# Mutating a minibinder against a bacterial TfoX N-terminal domain-containing protein

Target sequence: MAYDEKIAQRIRNQIKNLDDVREKKMFGGLAFMVNGKMSFAVGSDDVMFRIDPKIHEQEVKKAGCSTTTMGGKSYKGYIDVEKESLQKESELKYWIGLALDFNEQIMITDYKKTD

Starting 65-residue minibinder: LIELVEALLEAPDEEMSEAEVDRMERIAERLASLPDQNDEVQDLFFQLMFFIRRARAEARRRRRQ

Predicted structure:
Amino acid sequence: MAYDEKIAQRIRNQIKNLDDVREKKMFGGLAFMVNGKMSFAVGSDDVMFRIDPKIHEQEVKKAGCSTTTMGGKSYKGYIDVEKESLQKESELKYWIGLALDFNEQIMITDYKKTD
Amino acid sequence: LIELVEALLEAPDEEMSEAEVDRMERIAERLASLPDQNDEVQDLFFQLMFFIRRARAEARRRRRQ
Repeated sequence: MAYDEKIAQRIRNQIKNLDDVREKKMFGGLAFMVNGKMSFAVGSDDVMFRIDPKIHEQEVKKAGCSTTTMGGKSYKGYIDVEKESLQKESELKYWIGLALDFNEQIMITDYKKTD
Repeated sequence: LIELVEALLEAPDEEMSEAEVDRMERIAERLASLPDQNDEVQDLFFQLMFFIRRARAEARRRRRQ
């Protein structure tokens, strides 16, 4: 199944000011690579966001949200948000913001090597 | 392992059986179990997880048809 083009275009519009964004197609889905790392990915019915695992438990309680699972295992920091819960621009902006905040935390950690 | 994951993510999107998806899932689990979880490893895991979830949904859809 193909990714939702309308959501993808709305994402592009909201992140147009970022300098380092690339799109990568993956089995009919569309991943957004921000600063060289995947931050969110668009499917047909939802968008998968990578967020700070420390806030996962509080954020997953929101409407249309579920913890990403694979092989019967749950992965904190990865949230699937149904497109019905992203219809308002403020809703989409909120989730993009969480994902971009975490993406920036990862980038800063890469530059500041640990002792 | 990293080179294997990179190769899988670069491969064309070919139709996969559920058994093939199961194998990729085990590779993803191996990646997640590495003792040194740096940002490169975690990013590859996210990409592979998204790929696997879409490949499995497609494989299940094809089987029902």

The binder's third helix lies across target strands carrying Met26, Met38, Met48 and Tyr78, flanked by loops bearing Phe27 and Met70. All structures and binding changes here are computed, not measured. Each round mutates the template, meaning the best design so far, and only an improvement replaces it.

## Round 1: Q47F + R53S + E58R

With Q47F + R53S + E58R, the binder's predicted hold loosens. Binder Phe47 still touches target Lys24 but cannot hydrogen-bond to it as glutamine does. Binder Ser53 reduces a salt bridge with target Asp80 to a hydrogen bond, and Arg58 leaves target Phe27. The weaker polar pairing may explain the drop.

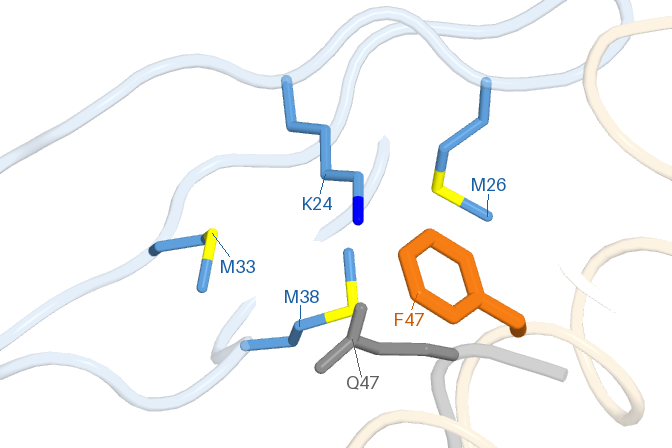
Q47F beside target Lys24, Met26 and Met38, with the old side chain gray, the new one orange and target residues blue. Here and below, any dashes link polar atoms that lie close in one sampled model; only those that persist from model to model count as bonds in the text.

## Round 2: F45K + Q47Y + E58G

The F45K + Q47Y + E58G variant is predicted to bind far less tightly than the template. It has no reliable pose, so explanations are guesses: lysine puts charge where binder Phe45 meets target Met70 and Tyr75, tyrosine adds bulk near target Lys24, and glycine may fray the helix.

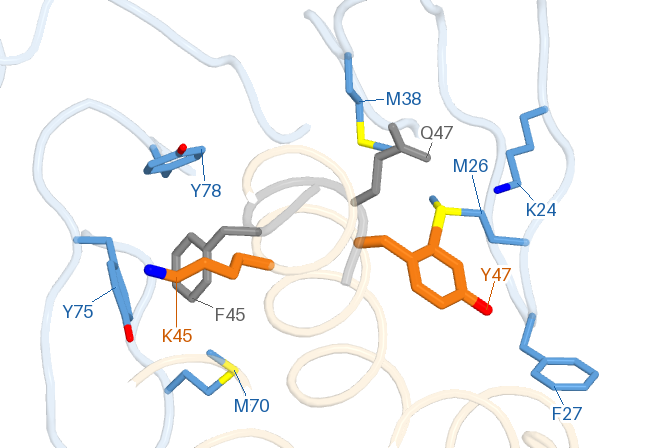
Q47Y and F45K with target Lys24, Met26, Met70 and Tyr75.

## Round 3: E25V + F46D + R53E

E25V + F46D + R53E modifies the binder, and its predicted affinity falls sharply. Binder Asp46 gains a salt bridge to target Arg50 but abandons Ser39 and Met48. Binder Glu53 faces target Asp46 and Asp80, while Val25 loses a hydrogen bond to target Gly71. Lost aromatic packing and charge repulsion probably both hurt.

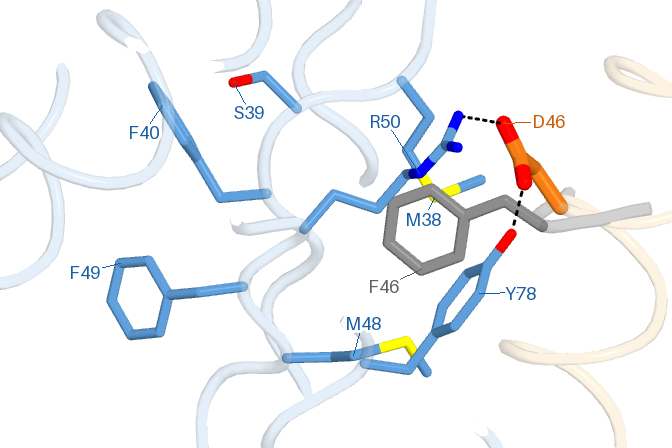
F46D among target Met38, Met48, Arg50 and Tyr78.

## Round 4: P12A + E25Q

Once P12A + E25Q is introduced, the modelled interaction stays about the same, and the template stands. Binder position 12 makes no lasting contact either way. Binder Gln25 still rests on target Met70 but loses the bond to Gly71's backbone, suggesting that bond matters little here.

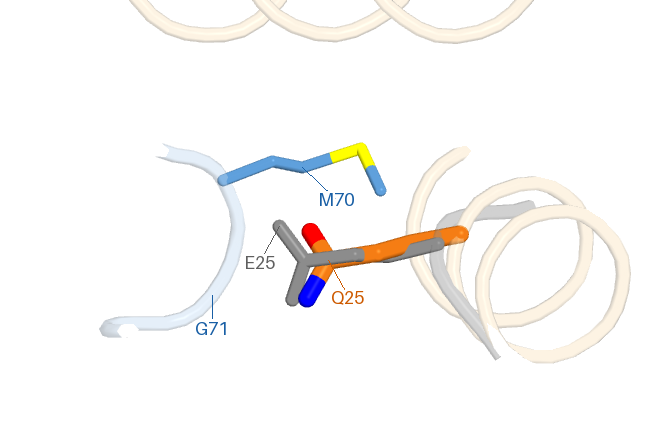
E25Q beside target Met70 and Gly71.

## Round 5: D13V + R54P

With D13V + R54P, the computed grip slackens. Both binder positions keep touching target Phe27 but give up their hydrogen bonds to the target backbone. Proline also lacks the amide hydrogen a helix needs, so it plausibly distorts the main binding helix.

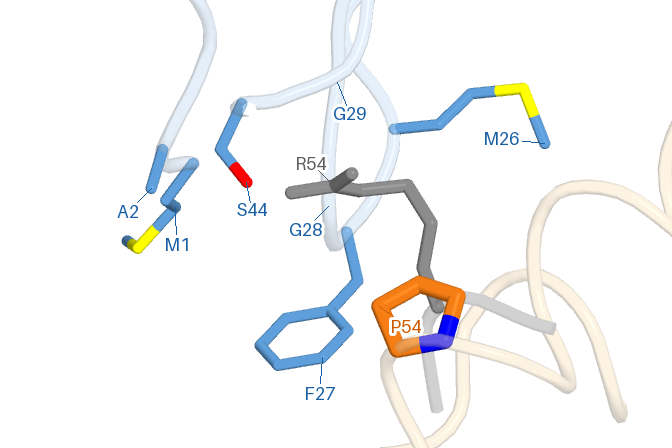
R54P near target Phe27, Gly28 and Gly29.

## Round 6: E25Y + M49W + F51P

The E25Y + M49W + F51P variant is expected to bind much more weakly, and its placement is uncertain. Larger rings replace binder Glu25 and Met49 and may crowd their shared neighbour, target Met70. Proline, replacing the ring against target Met26 and Phe27, could kink the helix.

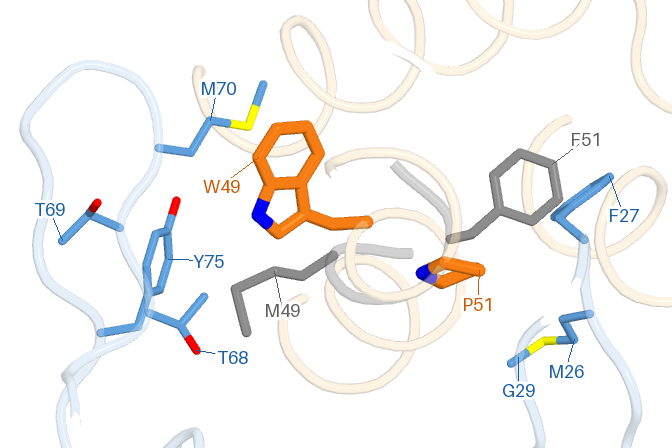
M49W and F51P with target Met26, Phe27, Thr68 and Met70.

## Round 7: L9M + E14Q + E25D

Through L9M + E14Q + E25D, predicted affinity drops. Binder Met9 reaches target Met26, and Gln14 stays at the fringe of target Phe27. Binder Asp25, a carbon shorter than glutamate, now only grazes target Met70 and Gly71, so lost reach may contribute.

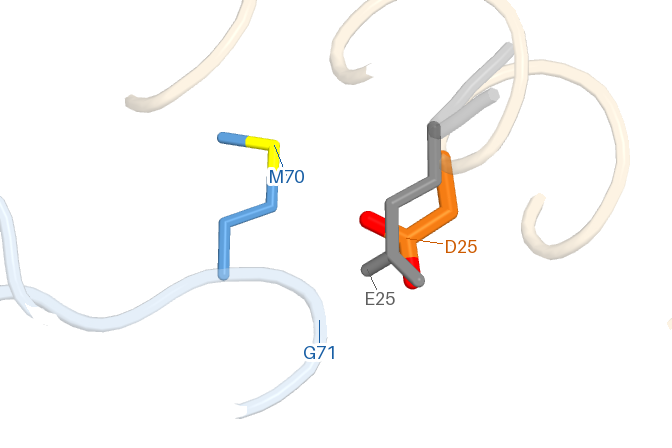
E25D next to target Met70 and Gly71.

## Round 8: D39N + M49L + R54M

Once D39N + M49L + R54M is in place, the predicted interaction strengthens, and this becomes the template. Binder Asn39 replaces a like-charge encounter with target Asp110 by a hydrogen bond. Leu49 trades target Tyr75 for Met48. Met54 forgoes arginine's hydrogen bonds but lies against target Phe27, Gly29 and Gly43, while binder Arg53 adds a salt bridge to target Asp46. Relieved repulsion and better nonpolar fit are both plausible, though no mutation is tested alone.

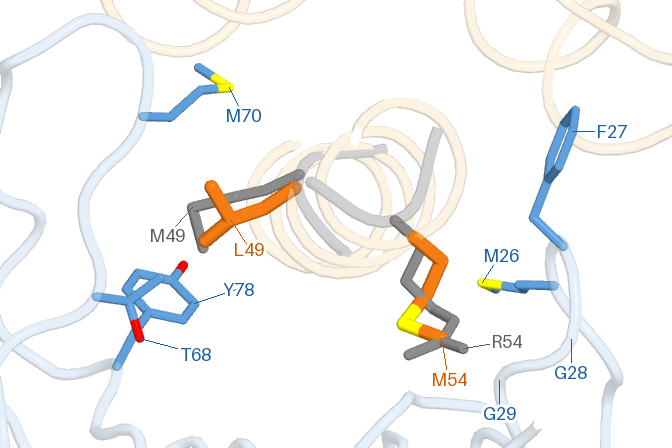
R54M and M49L with target Phe27, Gly29, Met70 and Tyr78.

## Round 9: P12A + F51G + I52V

With P12A + F51G + I52V, the modelled hold tightens, and all three carry forward. Binder Phe51's contacts with target Met26 and Phe27 largely vanish. Phe27 now meets binder Met24 and Ala12, forming a backbone-to-backbone hydrogen bond with the latter, and leaves binder Asp13. Val52 retains target Met70. Since P12A makes no such contact in round 4, removing the bulky ring may let Phe27 settle differently.

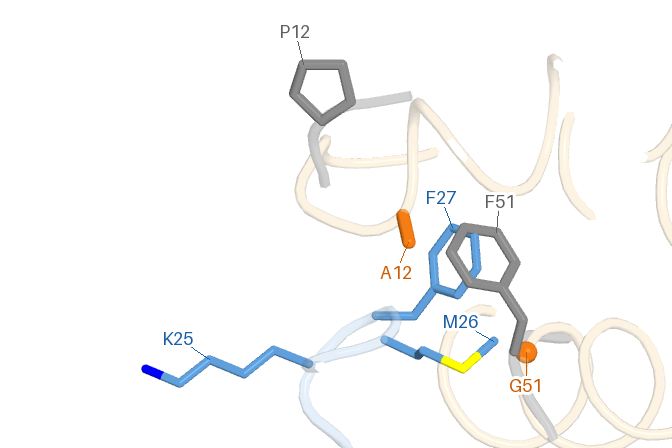
P12A and F51G near target Met26 and Phe27, with the old binder laid onto the new pose.

## Round 10: V5A + D13G + E25Q

The V5A + D13G + E25Q variant is predicted to bind less tightly than the template. Binder positions 5 and 13 make little or no target contact, and Gln25 again loses the bond to target Gly71. That loss is tolerated in round 4, so a looser binder fold or loop may matter more: binder Met54 and Ala55 slip off target Gly29 and Phe27, respectively.

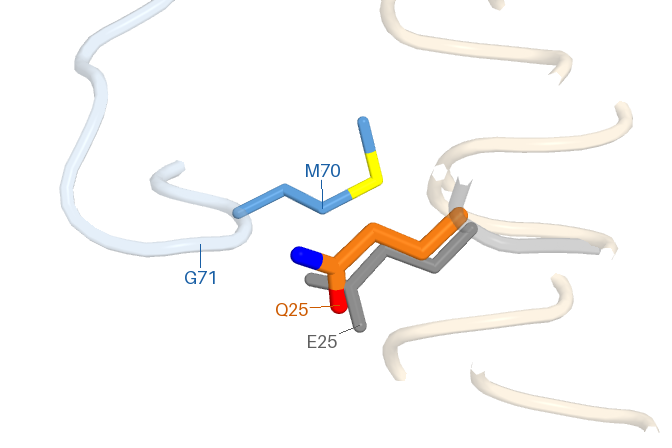
E25Q alongside target Met70 and Gly71.

## Round 11: M24A + V41I

M24A + V41I alters the binder, and its computed affinity falls. Binder Ala24 cannot reach target Phe27 as methionine does, and binder Ala55 loses that ring too. Position 41 stays off the interface, making poorer enclosure of Phe27 the likelier cause.

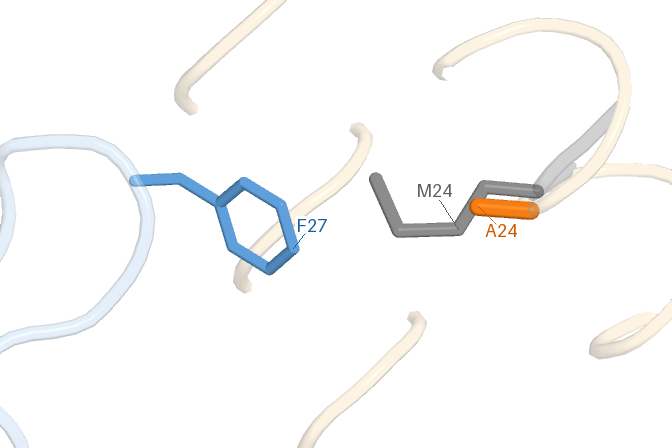
M24A beside target Phe27.

## Round 12: N39D + F46Y + M54Q

Once N39D + F46Y + M54Q is introduced, the predicted interaction weakens. Binder Tyr46 keeps phenylalanine's contacts and adds a hydrogen bond to target Met48's backbone. However, Asp39 restores negative charge beside target Asp110, and polar Gln54 loses target Gly29 and Gly43, so the tyrosine may not be responsible.

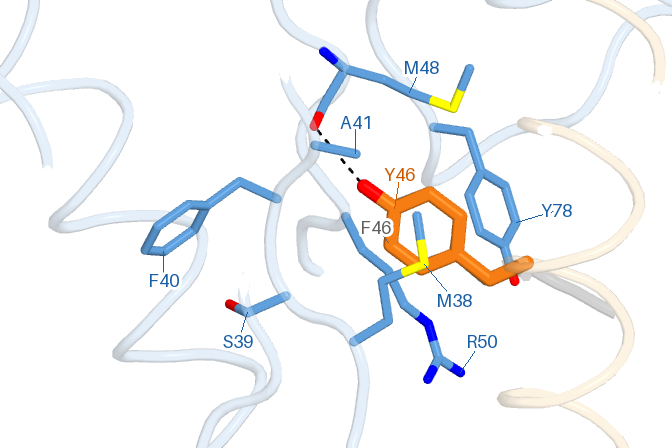
F46Y among target Met38, Met48, Arg50 and Tyr78.

## Round 13: L8I + A11R

With L8I + A11R, the predicted hold tightens, giving a new template. Both positions sit in the binder's first helix and only brush target Phe27, before and after. The contacts do not explain this gain.

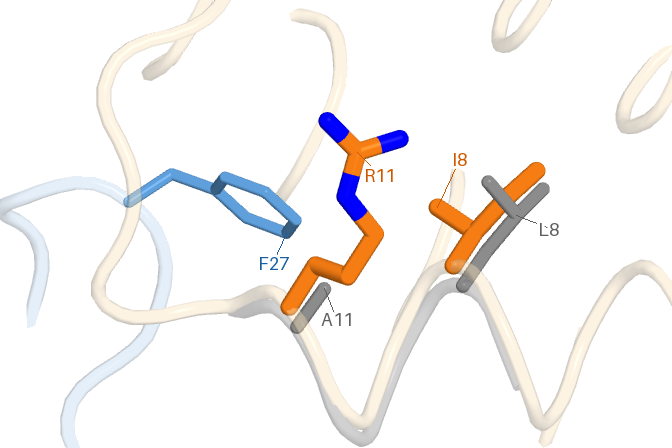
L8I and A11R near target Phe27.

## Round 14: E14D + F46W + F50Q

The E14D + F46W + F50Q variant is expected to bind far less tightly. Binder Phe50 fills a nonpolar patch including target Met26, Met38, Ala41, Val42 and Met48, which Gln50 scarcely engages. Trp46 shifts from target Ser39 and Arg50 toward Ala31 and Ala41. Binder Asp14 stays peripheral, though nearby Ala12 loses its bond to target Phe27. Disrupted central packing probably dominates.

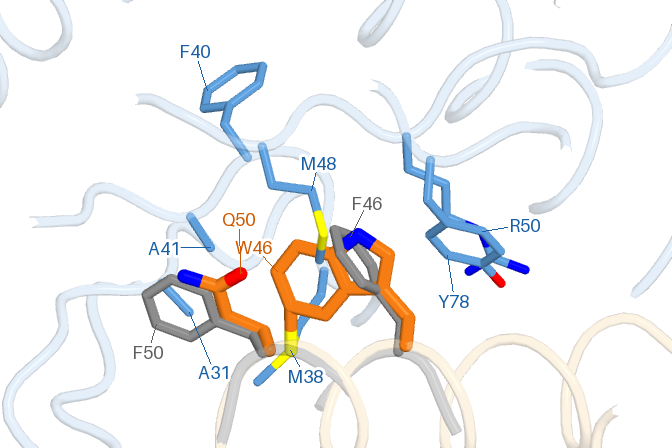
F46W and F50Q with target Ala31, Met38, Ala41 and Met48.

## Round 15: M24A + N39D + L49M

Through M24A + N39D + L49M, modelled affinity declines. Binder Ala24 again loses target Phe27, and Met49 swaps target Met48 back for Tyr75. Asp39 gains a salt bridge with target Lys37 but faces Asp110 again. The new bridge apparently cannot offset the combined losses.

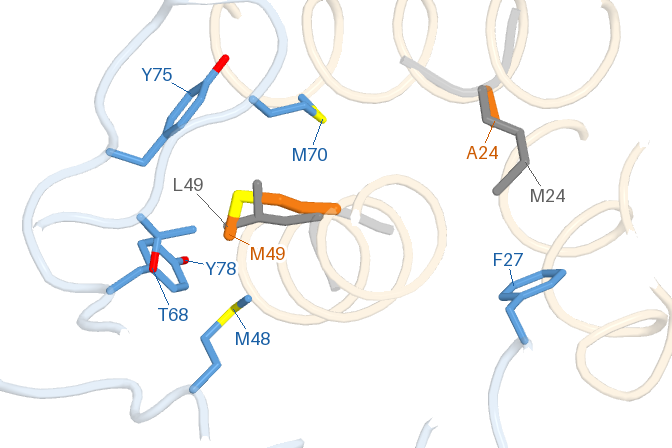
L49M and M24A with target Phe27, Met48, Met70 and Tyr75.

## Round 16: E29F + Q42W + Q47L

Once E29F + Q42W + Q47L goes in, the computed interaction weakens greatly. Binder Phe29 makes fuller contact than glutamate with target Met70, Gly71 and Lys73. But Trp42 and Leu47 lose the glutamines' hydrogen bonds to target Arg50 and Lys24, respectively, suggesting that these charged residues need polar partners.

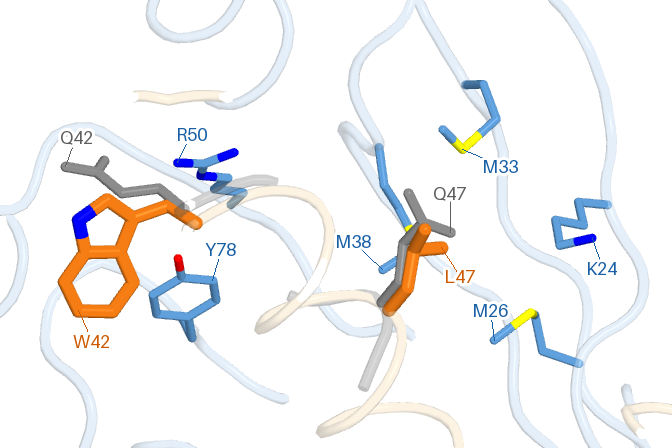
Q47L and Q42W with target Lys24, Met38, Arg50 and Tyr78.

## Round 17: A12G + E25Q + D43N

With A12G + E25Q + D43N, the predicted hold loosens sharply. Binder Gly12 keeps its backbone bond to target Phe27 but loses alanine's nonpolar contact, and Gln25 drops the bond to target Gly71. Asn43 keeps aspartate's contacts while removing a negative charge beside target Lys37. Each may cost something, but the contacts do not clearly explain so large a drop.

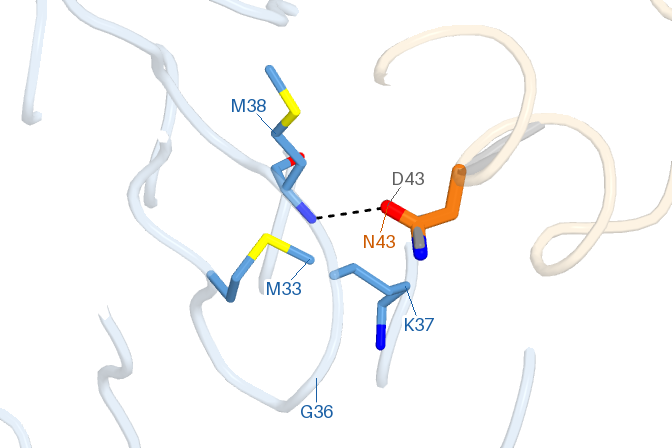
D43N beside target Lys37 and Met38.

## Round 18: R11M + F46R

The R11M + F46R variant is predicted to bind far more weakly, with no dependable pose. Binder position 11 is peripheral in the template. Arginine at binder position 46 would push positive charge among target Met38, Met48 and Arg50, making it the likelier culprit.

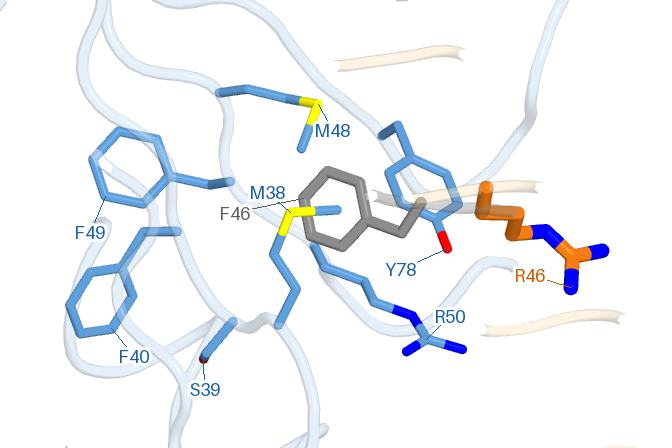
F46R with target Met38, Met48, Arg50 and Tyr78.

## What this target wants

The best design is the round 13 template, carrying L8I + A11R + P12A + D39N + M49L + F51G + I52V + R54M. It has a confidently modelled interface and is predicted to bind far better than the start.

Final sequence: LIELVEAILERADEEMSEAEVDRMERIAERLASLPDQNNEVQDLFFQLLFGVRMARAEARRRRRQ

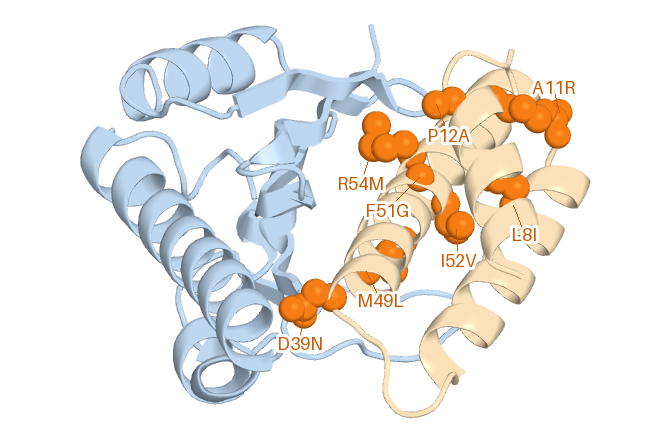
The final complex, with the target pale blue, the binder pale orange and side chains that differ from the start as orange spheres.

Because mutations come in groups, individual preferences are inferences. The predictions favor a nonpolar centre on the binder's third helix, with Phe46, Leu49 and Phe50 covering the methionine-rich strands. They also favor enclosing target Phe27 with binder Ala12, Met16, Met24, Met54 and Ala55, with Gly51 leaving room.

Around that centre, they favor matched polar partners: binder Arg53 with target Asp46 and Asp80, Gln47 with target Lys24, Gln42 with target Arg50, Asp43 near target Lys37, and neutral Asn39 with target Asp110. They disfavor charged or strongly polar replacements for the central phenylalanines, acids facing target acids, hydrophobic replacements for the hydrogen-bonding glutamines, and proline in the binding helix.